# Nanobody design against a Smittium D-aminoacyl-tRNA deacylase

A glutamate on an exposed helix, with lysines a turn away on either side, is the landmark of this site on the D-aminoacyl-tRNA deacylase from Smittium. Neighbouring strands and loops make up the rest of the surface. The binder is a nanobody (VHH) of 124 residues. Every structure and every statement about binding here comes from computation, not from experiment.

Target sequence: MRGILQKVNYAKVLENESTVLEIKEGVCVFVGISEKDVEKDVEYIAKKILGVRVFDHDSTSWKKSVFDCKKEVLCVPQVELLKEIKVGDQPEIPSPMAKGKAKNLYEKLIEKLSKLYDPTKVFSCEFGAKSDISMSNDGPVTIFLESQKATIIG

Starting nanobody: QVQLQESGGGLVQAGGSLRLSCAASGRTDSIKDMGWFRQAPGKEREFVAAISWSSGIAYDADSVKGRFAISRDNAKNTVYLQMNSLKPEDTAVYYCAAQENGYGRFRPESFDYWGQGTQVTVSS

Predicted starting complex, target first:
């Protein structure tokens, strides 16, 4: 399972130019579900989202996690994180998981985050929906998350 | 459409217990989560507890953790809120709610269906 975690001053999800969801200070995480992902990958990524230390404490950089600071978490499903660039610059997913199975694992990620953390501070875009996202990256800070070893793809 | 009918509110002394019920009717197959919110006079509606309709995983606000327990009865399309060790600050109108999606997970704005509310009053 892959993620791109960004530290934000805010993140907004828009529909027809109207804000339908907003988090304040926290992390926005784009999540890709790979073919061989299982619940163990969900658990690993959930714990990393909550535990990675990207917030400052007093004058010390990167001392506290979103969990420690009691800040918000927005997850965004992003299957494009699994795409590889082919000849002709065409992105493709080499071995896609069935859409319903990927949705189920993504929902388990949100449930795990909500169980481990304050459920009122965990937010998600709808799986498979087009999302218009506006954010202020604080730093910038962007961290790549990966639960599995790199796989050689043909 | 989904309709929600609450019951079980009332007056109780501090340290006492109450059990709230919420029966869902109509198109209940579209529900993802059901839960409880409360609103004290002059305050905003706040999350209390929710349960996933499919997985049965329960979620509690920090303010009620260890004292309140949400459960469900799939056969009756009903959720229950067991409230123990009640405090005067738990006094509020309690609303049952259901949602078909989870954008804001447990923000009131994310909930599509609401009950009429039931009063819970905890005397000291």
């Amino acid at each position: 399972m892959r993620g791109i975690l960004q530290k934000v001053n805010y993140a907004k999800v828009l529909e027809n130019e109207s804000t339908v969801l907003e988090i304040k200070e926290g992390v926005c995480v784009f999540v890709g579900i790979s073919e061989k992902d299982v619940e163990k990958d969900v658990e690993y990524i959930a714990k990393k989202i909550l535990g990675v230390r990207v917030f400052d404490h007093d004058s010390t950089s990167w001392k506290k996690s979103v969990f420690d600071c009691k800040k918000e978490v927005l997850c965004v499903p992003q299957v494009e994180l699994l795409k590889e660039i082919k000849v002709g610059d065409q992105p493709e997913i080499p071995s896609p998981m069935a859409k319903g199975k990927a949705k189920n694992l993504y929902e388990k990620l949100i449930e795990k985050l909500s169980k481990l953390y304050d459920p009122t501070k965990v937010f998600s875009c709808e799986f498979g929906a087009k999302s218009d996202i506006s954010m202020s990256n604080d730093g910038p800070v962007t961290i790549f998350l990966e639960s599995q070893k790199a796989t050689i793809i043909g | 459409q989904v309709q929600l009918q609450e019951s079980g509110g009332g007056l109780v002394q501090a340290g006492g217990s109450l059990r709230l019920s919420c029966a869902a009717s109509g198109r209940t197959d579209s529900i993802k989560d059901m839960g409880w919110f409360r609103q004290a006079p002059g305050k905003e509606r706040e999350f209390v507890a929710a349960i996933s309709w499919s997985s049965g995983i329960a979620y509690d606000a920090d303010s009620v953790k260890g004292r309140f327990a949400i459960s469900r009865d799939n056969a009756k399309n009903t959720v229950y809120l067991q409230m123990n060790s009640l405090k005067p600050e738990d006094t509020a109108v309690y609303y049952c709610a259901a949602q078909e999606n989870g954008y804001g997970r447990f923000r009131p704005e994310s909930f599509d269906y609401w009950g009429q509310g039931t009063q819970v009053t905890v005397s000291s």

Numbering is sequential along each chain and follows no antibody scheme. In the starting model, the binder's CDR2 lies against the helix carrying that glutamate, target E111. CDR3 reaches the strand around target S124 and the loop at target P119, which the binder's framework residue F47 also touches. Each candidate is made from the running best and compared with it.

## 1. S52K and G102I

S52K in CDR2, together with G102I in CDR3, is expected to reduce affinity. Beforehand, binder S52 only grazes target E111, and binder G102 only grazes target S124. A lysine near a glutamate might form a salt bridge, but this candidate yields no reliable bound model in which to look for one. Either change could be responsible, and neither is kept.

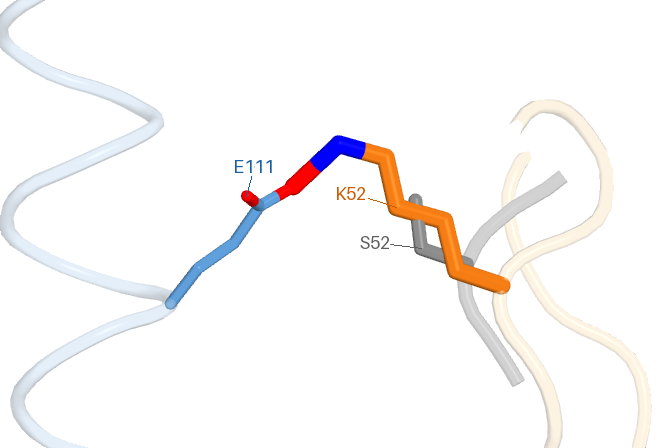
S52K is shown beside target E111, with the old side chain gray, the new one orange and the target's residues blue. Only one of the repeated predictions is pictured each time, with dashes for its possible hydrogen bonds; the description keeps to bonds found in a majority of the models.

## 2. Y59F

Y59F in CDR2 leaves predicted affinity about level. The phenylalanine lies against target E111, S114 and K115, just as the tyrosine does. Since the two differ only by a hydroxyl, the ring probably does most of the work at this stage, covering the helix surface. The running best retains Y59.

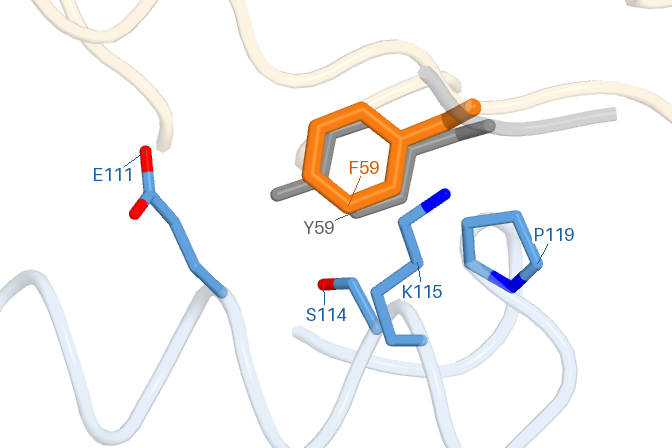
Y59F is shown with target E111, S114, K115 and P119.

## 3. F106L

With F106L in CDR3, predicted affinity falls. Both side chains rest on target P119, so the contact partner is unchanged. Aromatic rings stack well against proline, and leucine, though hydrophobic, may be a poorer substitute for that flat face. F106 stays.

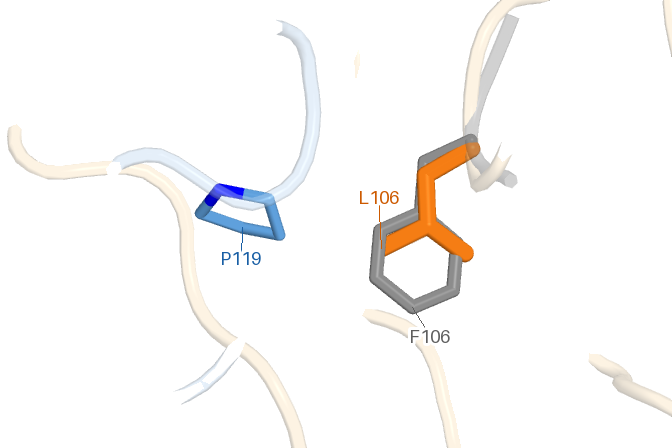
F106L is shown next to target P119.

## 4. F111A

F111A, toward the end of CDR3, is expected to reduce affinity sharply. Binder F111 has no consistent contact with the target, yet the alanine version cannot be placed on the target with confidence. A plausible inference is that the phenylalanine supports the CDR3 loop from within the nanobody, and that removing its ring lets the contacting residues shift. The change is dropped.

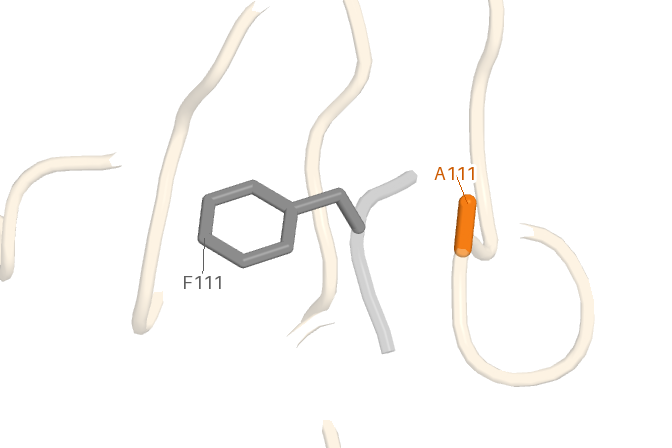
F111A is shown alone, as no target residue is close enough to be drawn.

## 5. R105Y

Predicted affinity falls steeply with R105Y in CDR3. The arginine sits between the target's helix and the following loop and strand, lightly touching target I110, E111, S114, P119 and V122. With tyrosine, no dependable complex emerges. Those light contacts may understate the value of a long, flexible, positive side chain near target E111, which a rigid neutral ring cannot imitate. R105 is retained.

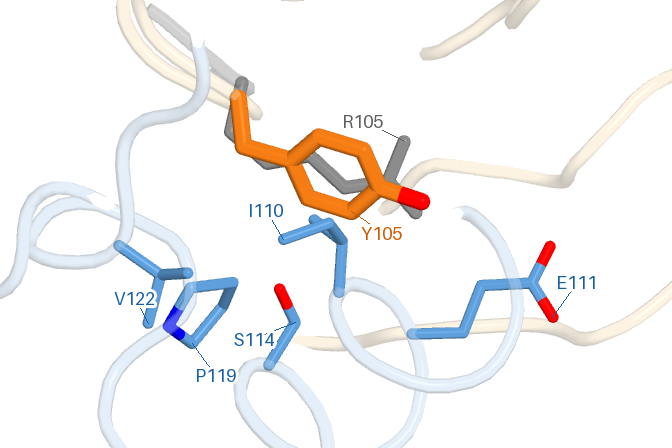
R105Y is shown among target I110, E111, S114, P119 and V122.

## 6. F106I

F106I brings a large fall in predicted affinity. Where the binder's phenylalanine lies on target P119, the isoleucine version has no well-defined binding position. It fares worse than leucine, perhaps because isoleucine both lacks the ring and branches close to the backbone, which can constrain a loop. The running best is unchanged.

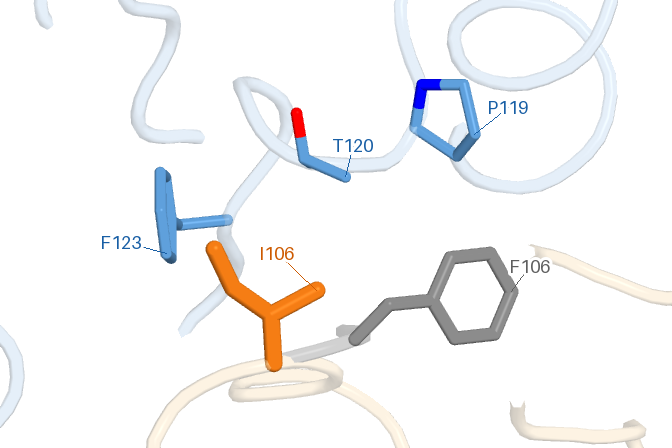
F106I is shown with target P119, T120 and F123.

## 7. R105I

R105I is expected to reduce affinity greatly. The arginine's light contacts with target I110, E111, S114, P119 and V122 give way to an uncertain placement of the whole binder. Several of those neighbours are nonpolar, but a hydrophobic side chain does not seem to be enough. Tyrosine and isoleucine both give up arginine's charge and flexible reach, which may explain their similar results. This change is also set aside.

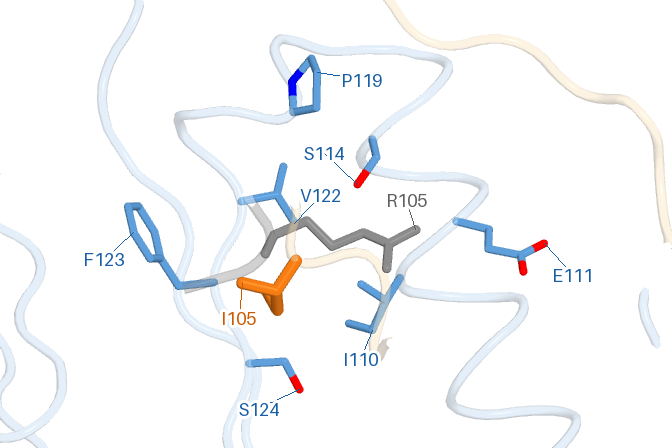
R105I is shown with target I110, E111, S114, P119, V122, F123 and S124.

## 8. F106V

With F106V, predicted affinity again falls a long way. No trustworthy model shows what replaces the phenylalanine's contact with target P119. Valine is branched like isoleucine and smaller still. Together, the three aliphatic replacements suggest that this position needs the breadth of a ring, and that early branching adds to the cost. F106 remains.

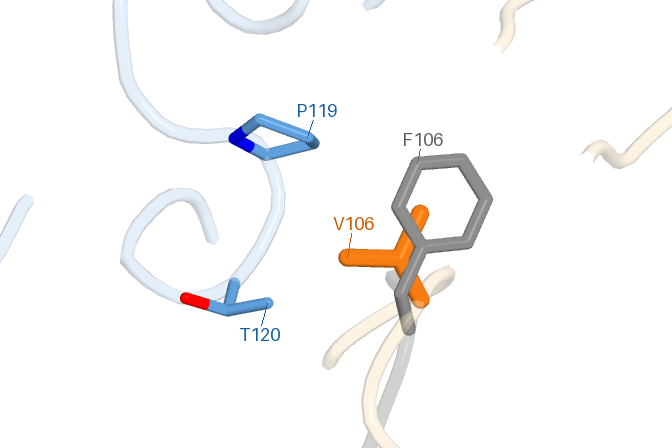
F106V is shown near target P119 and T120.

## 9. Y59N and G102F

Combining Y59N with G102F is expected to reduce affinity. Binder Y59 covers target E111, S114 and K115, while binder G102 just brushes target S124. The candidate has no convincing bound arrangement. Asparagine removes the ring that Y59F preserves, which could account for the result, but the effect of G102F cannot be separated from it. Neither change goes forward.

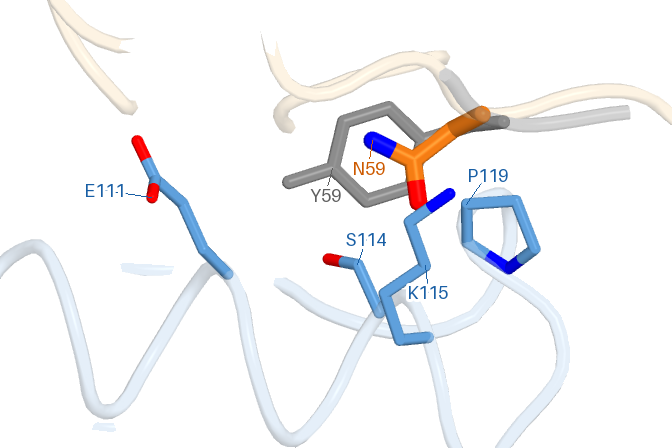
Y59N is shown with target E111, S114, K115 and P119.

## 10. S52K and A58Y

S52K paired with A58Y, both in CDR2, makes predicted affinity fall sharply. In the running best, binder S52 lies at the edge of contact with target E111, and binder A58 makes a backbone hydrogen bond to target K115. The altered binder finds no clear position on the target. Both candidates containing S52K lose ground, so lysine may fit poorly there, but it is never tested alone. Both changes are discarded.

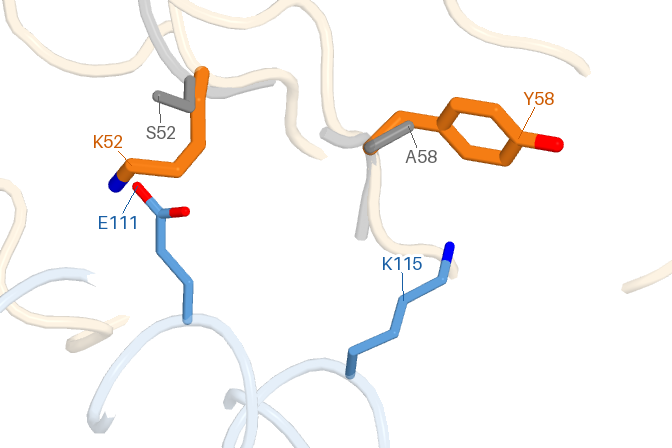
S52K and A58Y are shown with target E111 and K115.

## 11. A58Y and R105K

Predicted affinity falls when A58Y is combined with R105K. The model is too uncertain to show whether the backbone bond from binder position 58 to target K115 survives, or the light contacts of position 105 around target S114 and P119. Lysine keeps the positive charge but lacks arginine's broad hydrogen-bonding tip. That may matter, although A58Y could equally be the cause. The running best stands.

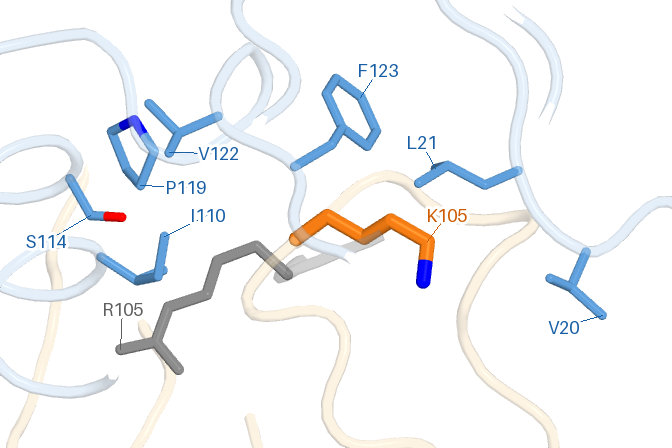
R105K is shown with target V20, L21, I110, S114, P119, V122 and F123.

## 12. S55R and R107G

S55R in CDR2 with R107G in CDR3 is expected to reduce affinity by a wide margin. Binder S55 hydrogen-bonds to target E111. Binder R107 forms a salt bridge with target E72, hydrogen-bonds to the backbone of target E22 and lies against target F123. The candidate gives no credible complex. Glycine can supply none of those side-chain contacts, making R107G a likely cause, though S55R may contribute. Neither is kept.

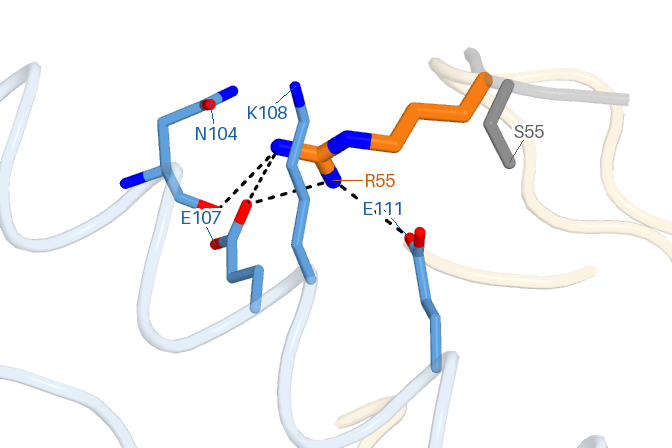
S55R is shown with target N104, E107, K108 and E111.

## 13. Y103H

Y103H in CDR3 is expected to enhance affinity. The tyrosine hydrogen-bonds to target E15 and E126 and presses against target L21, C125 and E126. Histidine keeps the L21 contact and the main-chain hydrogen bond with target S124, gives up the others, and picks up target T19. The smaller ring may sit more easily on this strand, but the contacts alone do not explain the gain. This candidate becomes the running best.

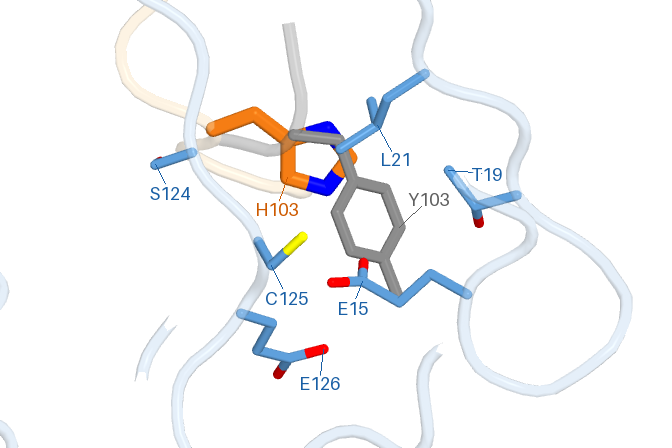
Y103H is shown with target E15, T19, L21, S124, C125 and E126.

## 14. G102W

Predicted affinity rises with G102W. Glycine scarcely reaches target S124, whereas tryptophan lies across target E107, I110 and E111 and makes a main-chain hydrogen bond with S124. The indole probably fills open space between helix and strand, covering the isoleucine and the nonpolar stems of the glutamates.

The interface also shifts elsewhere. Binder K32 gains a salt bridge with target E126, binder S52 hydrogen-bonds to target E111, and binder I57 settles against that same glutamate. Binder F47 leaves target P119 and T120, and binder H103 loses its main-chain bond with target S124.

The earlier losses with G102I and G102F therefore do not show that the position must stay small. Those candidates carry other changes and still have Y103. W102 joins H103 in the running best.

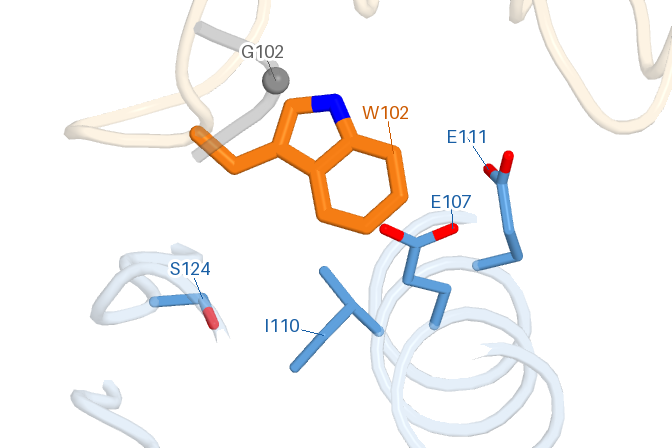
G102W is shown with target E107, I110, E111 and S124.

## 15. I57T

I57T in CDR2 makes little difference to predicted affinity. Isoleucine rests on target E111, while threonine rests on target K115, a turn further along the helix. One contact seems to be exchanged for another of similar value, suggesting some tolerance for polarity here. The running best keeps I57.

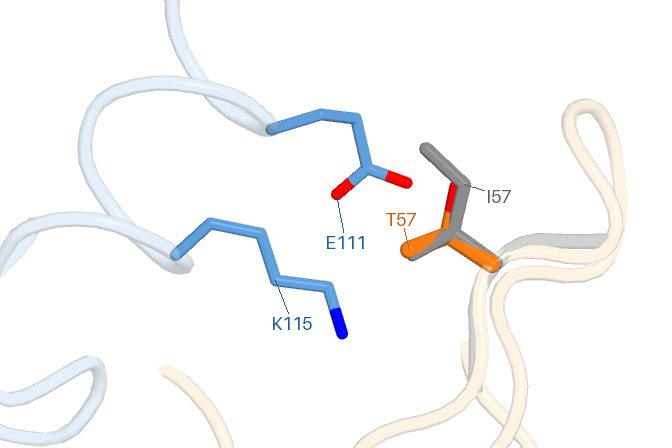
I57T is shown with target E111 and K115.

## 16. S55L and A58E

S55L and A58E together are expected to enhance affinity. Binder position 55 trades its hydrogen bond to target E111 for leucine packing against target E107 and K108, probably along their nonpolar stems. Binder E58 keeps alanine's backbone hydrogen bond to target K115. Its negative charge may suit that lysine, though no salt bridge appears.

Elsewhere, binder S54 gains a hydrogen bond to target E107, and binder W102 now also lies against target S124. Binder R105 loses a main-chain bond with target V122. The gain cannot be assigned to either change alone, and both are carried forward.

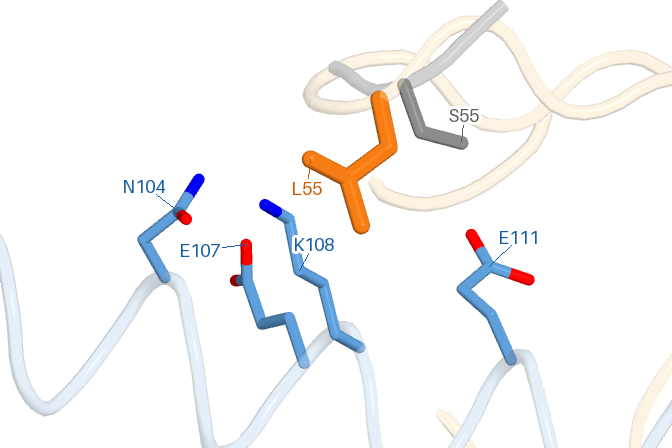
S55L is shown with target N104, E107, K108 and E111.

## The resulting design

The best design overall carries S55L, A58E, G102W and Y103H. Its predicted affinity is far above that of the starting nanobody, and its interface is modelled with confidence.

Final nanobody: QVQLQESGGGLVQAGGSLRLSCAASGRTDSIKDMGWFRQAPGKEREFVAAISWSLGIEYDADSVKGRFAISRDNAKNTVYLQMNSLKPEDTAVYYCAAQENWHGRFRPESFDYWGQGTQVTVSS

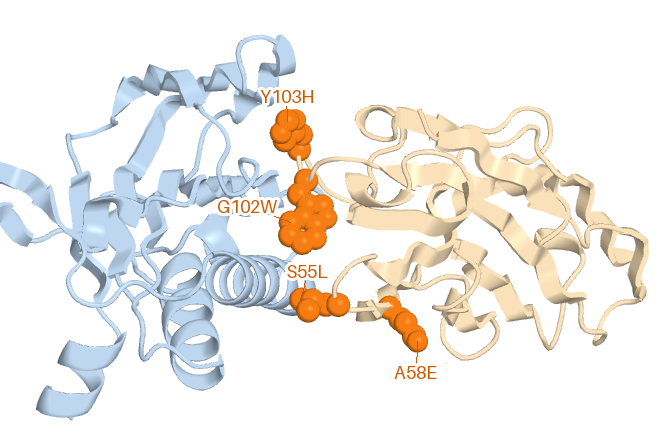
The whole final complex is shown with the target pale blue, the binder pale orange and the side chains that differ from the start as orange spheres.

## What this target wants from a binder

On the helix, the predictions favor nonpolar cover combined with polar partners for the glutamates. Binder W102 spans target E107, I110 and E111, and a ring at binder position 59 covers target S114 and K115. L55 and E58 are favored as a pair. In the final model, target E111 takes hydrogen bonds from binder S52 and Y59 and a salt bridge from binder R105. Binder K32 pairs with target E107 and E126.

Along the strands, the predictions favor histidine over tyrosine at binder position 103, where it finally contacts target T19 and L21 and hydrogen-bonds to target E15. The main chain of binder W102 and G104 bonds to that of target S124 and V122. Beside them, the models favor keeping binder F106 on target P119 and binder R107 paired with target E72.

The clearest things to avoid are aliphatic replacements for binder F106, tyrosine or isoleucine in place of R105, and alanine in place of F111, even though F111 makes no steady contact. S52K, A58Y, S55R, Y59N, G102I, G102F, R105K and R107G are disfavored only in combinations, so their individual effects remain uncertain.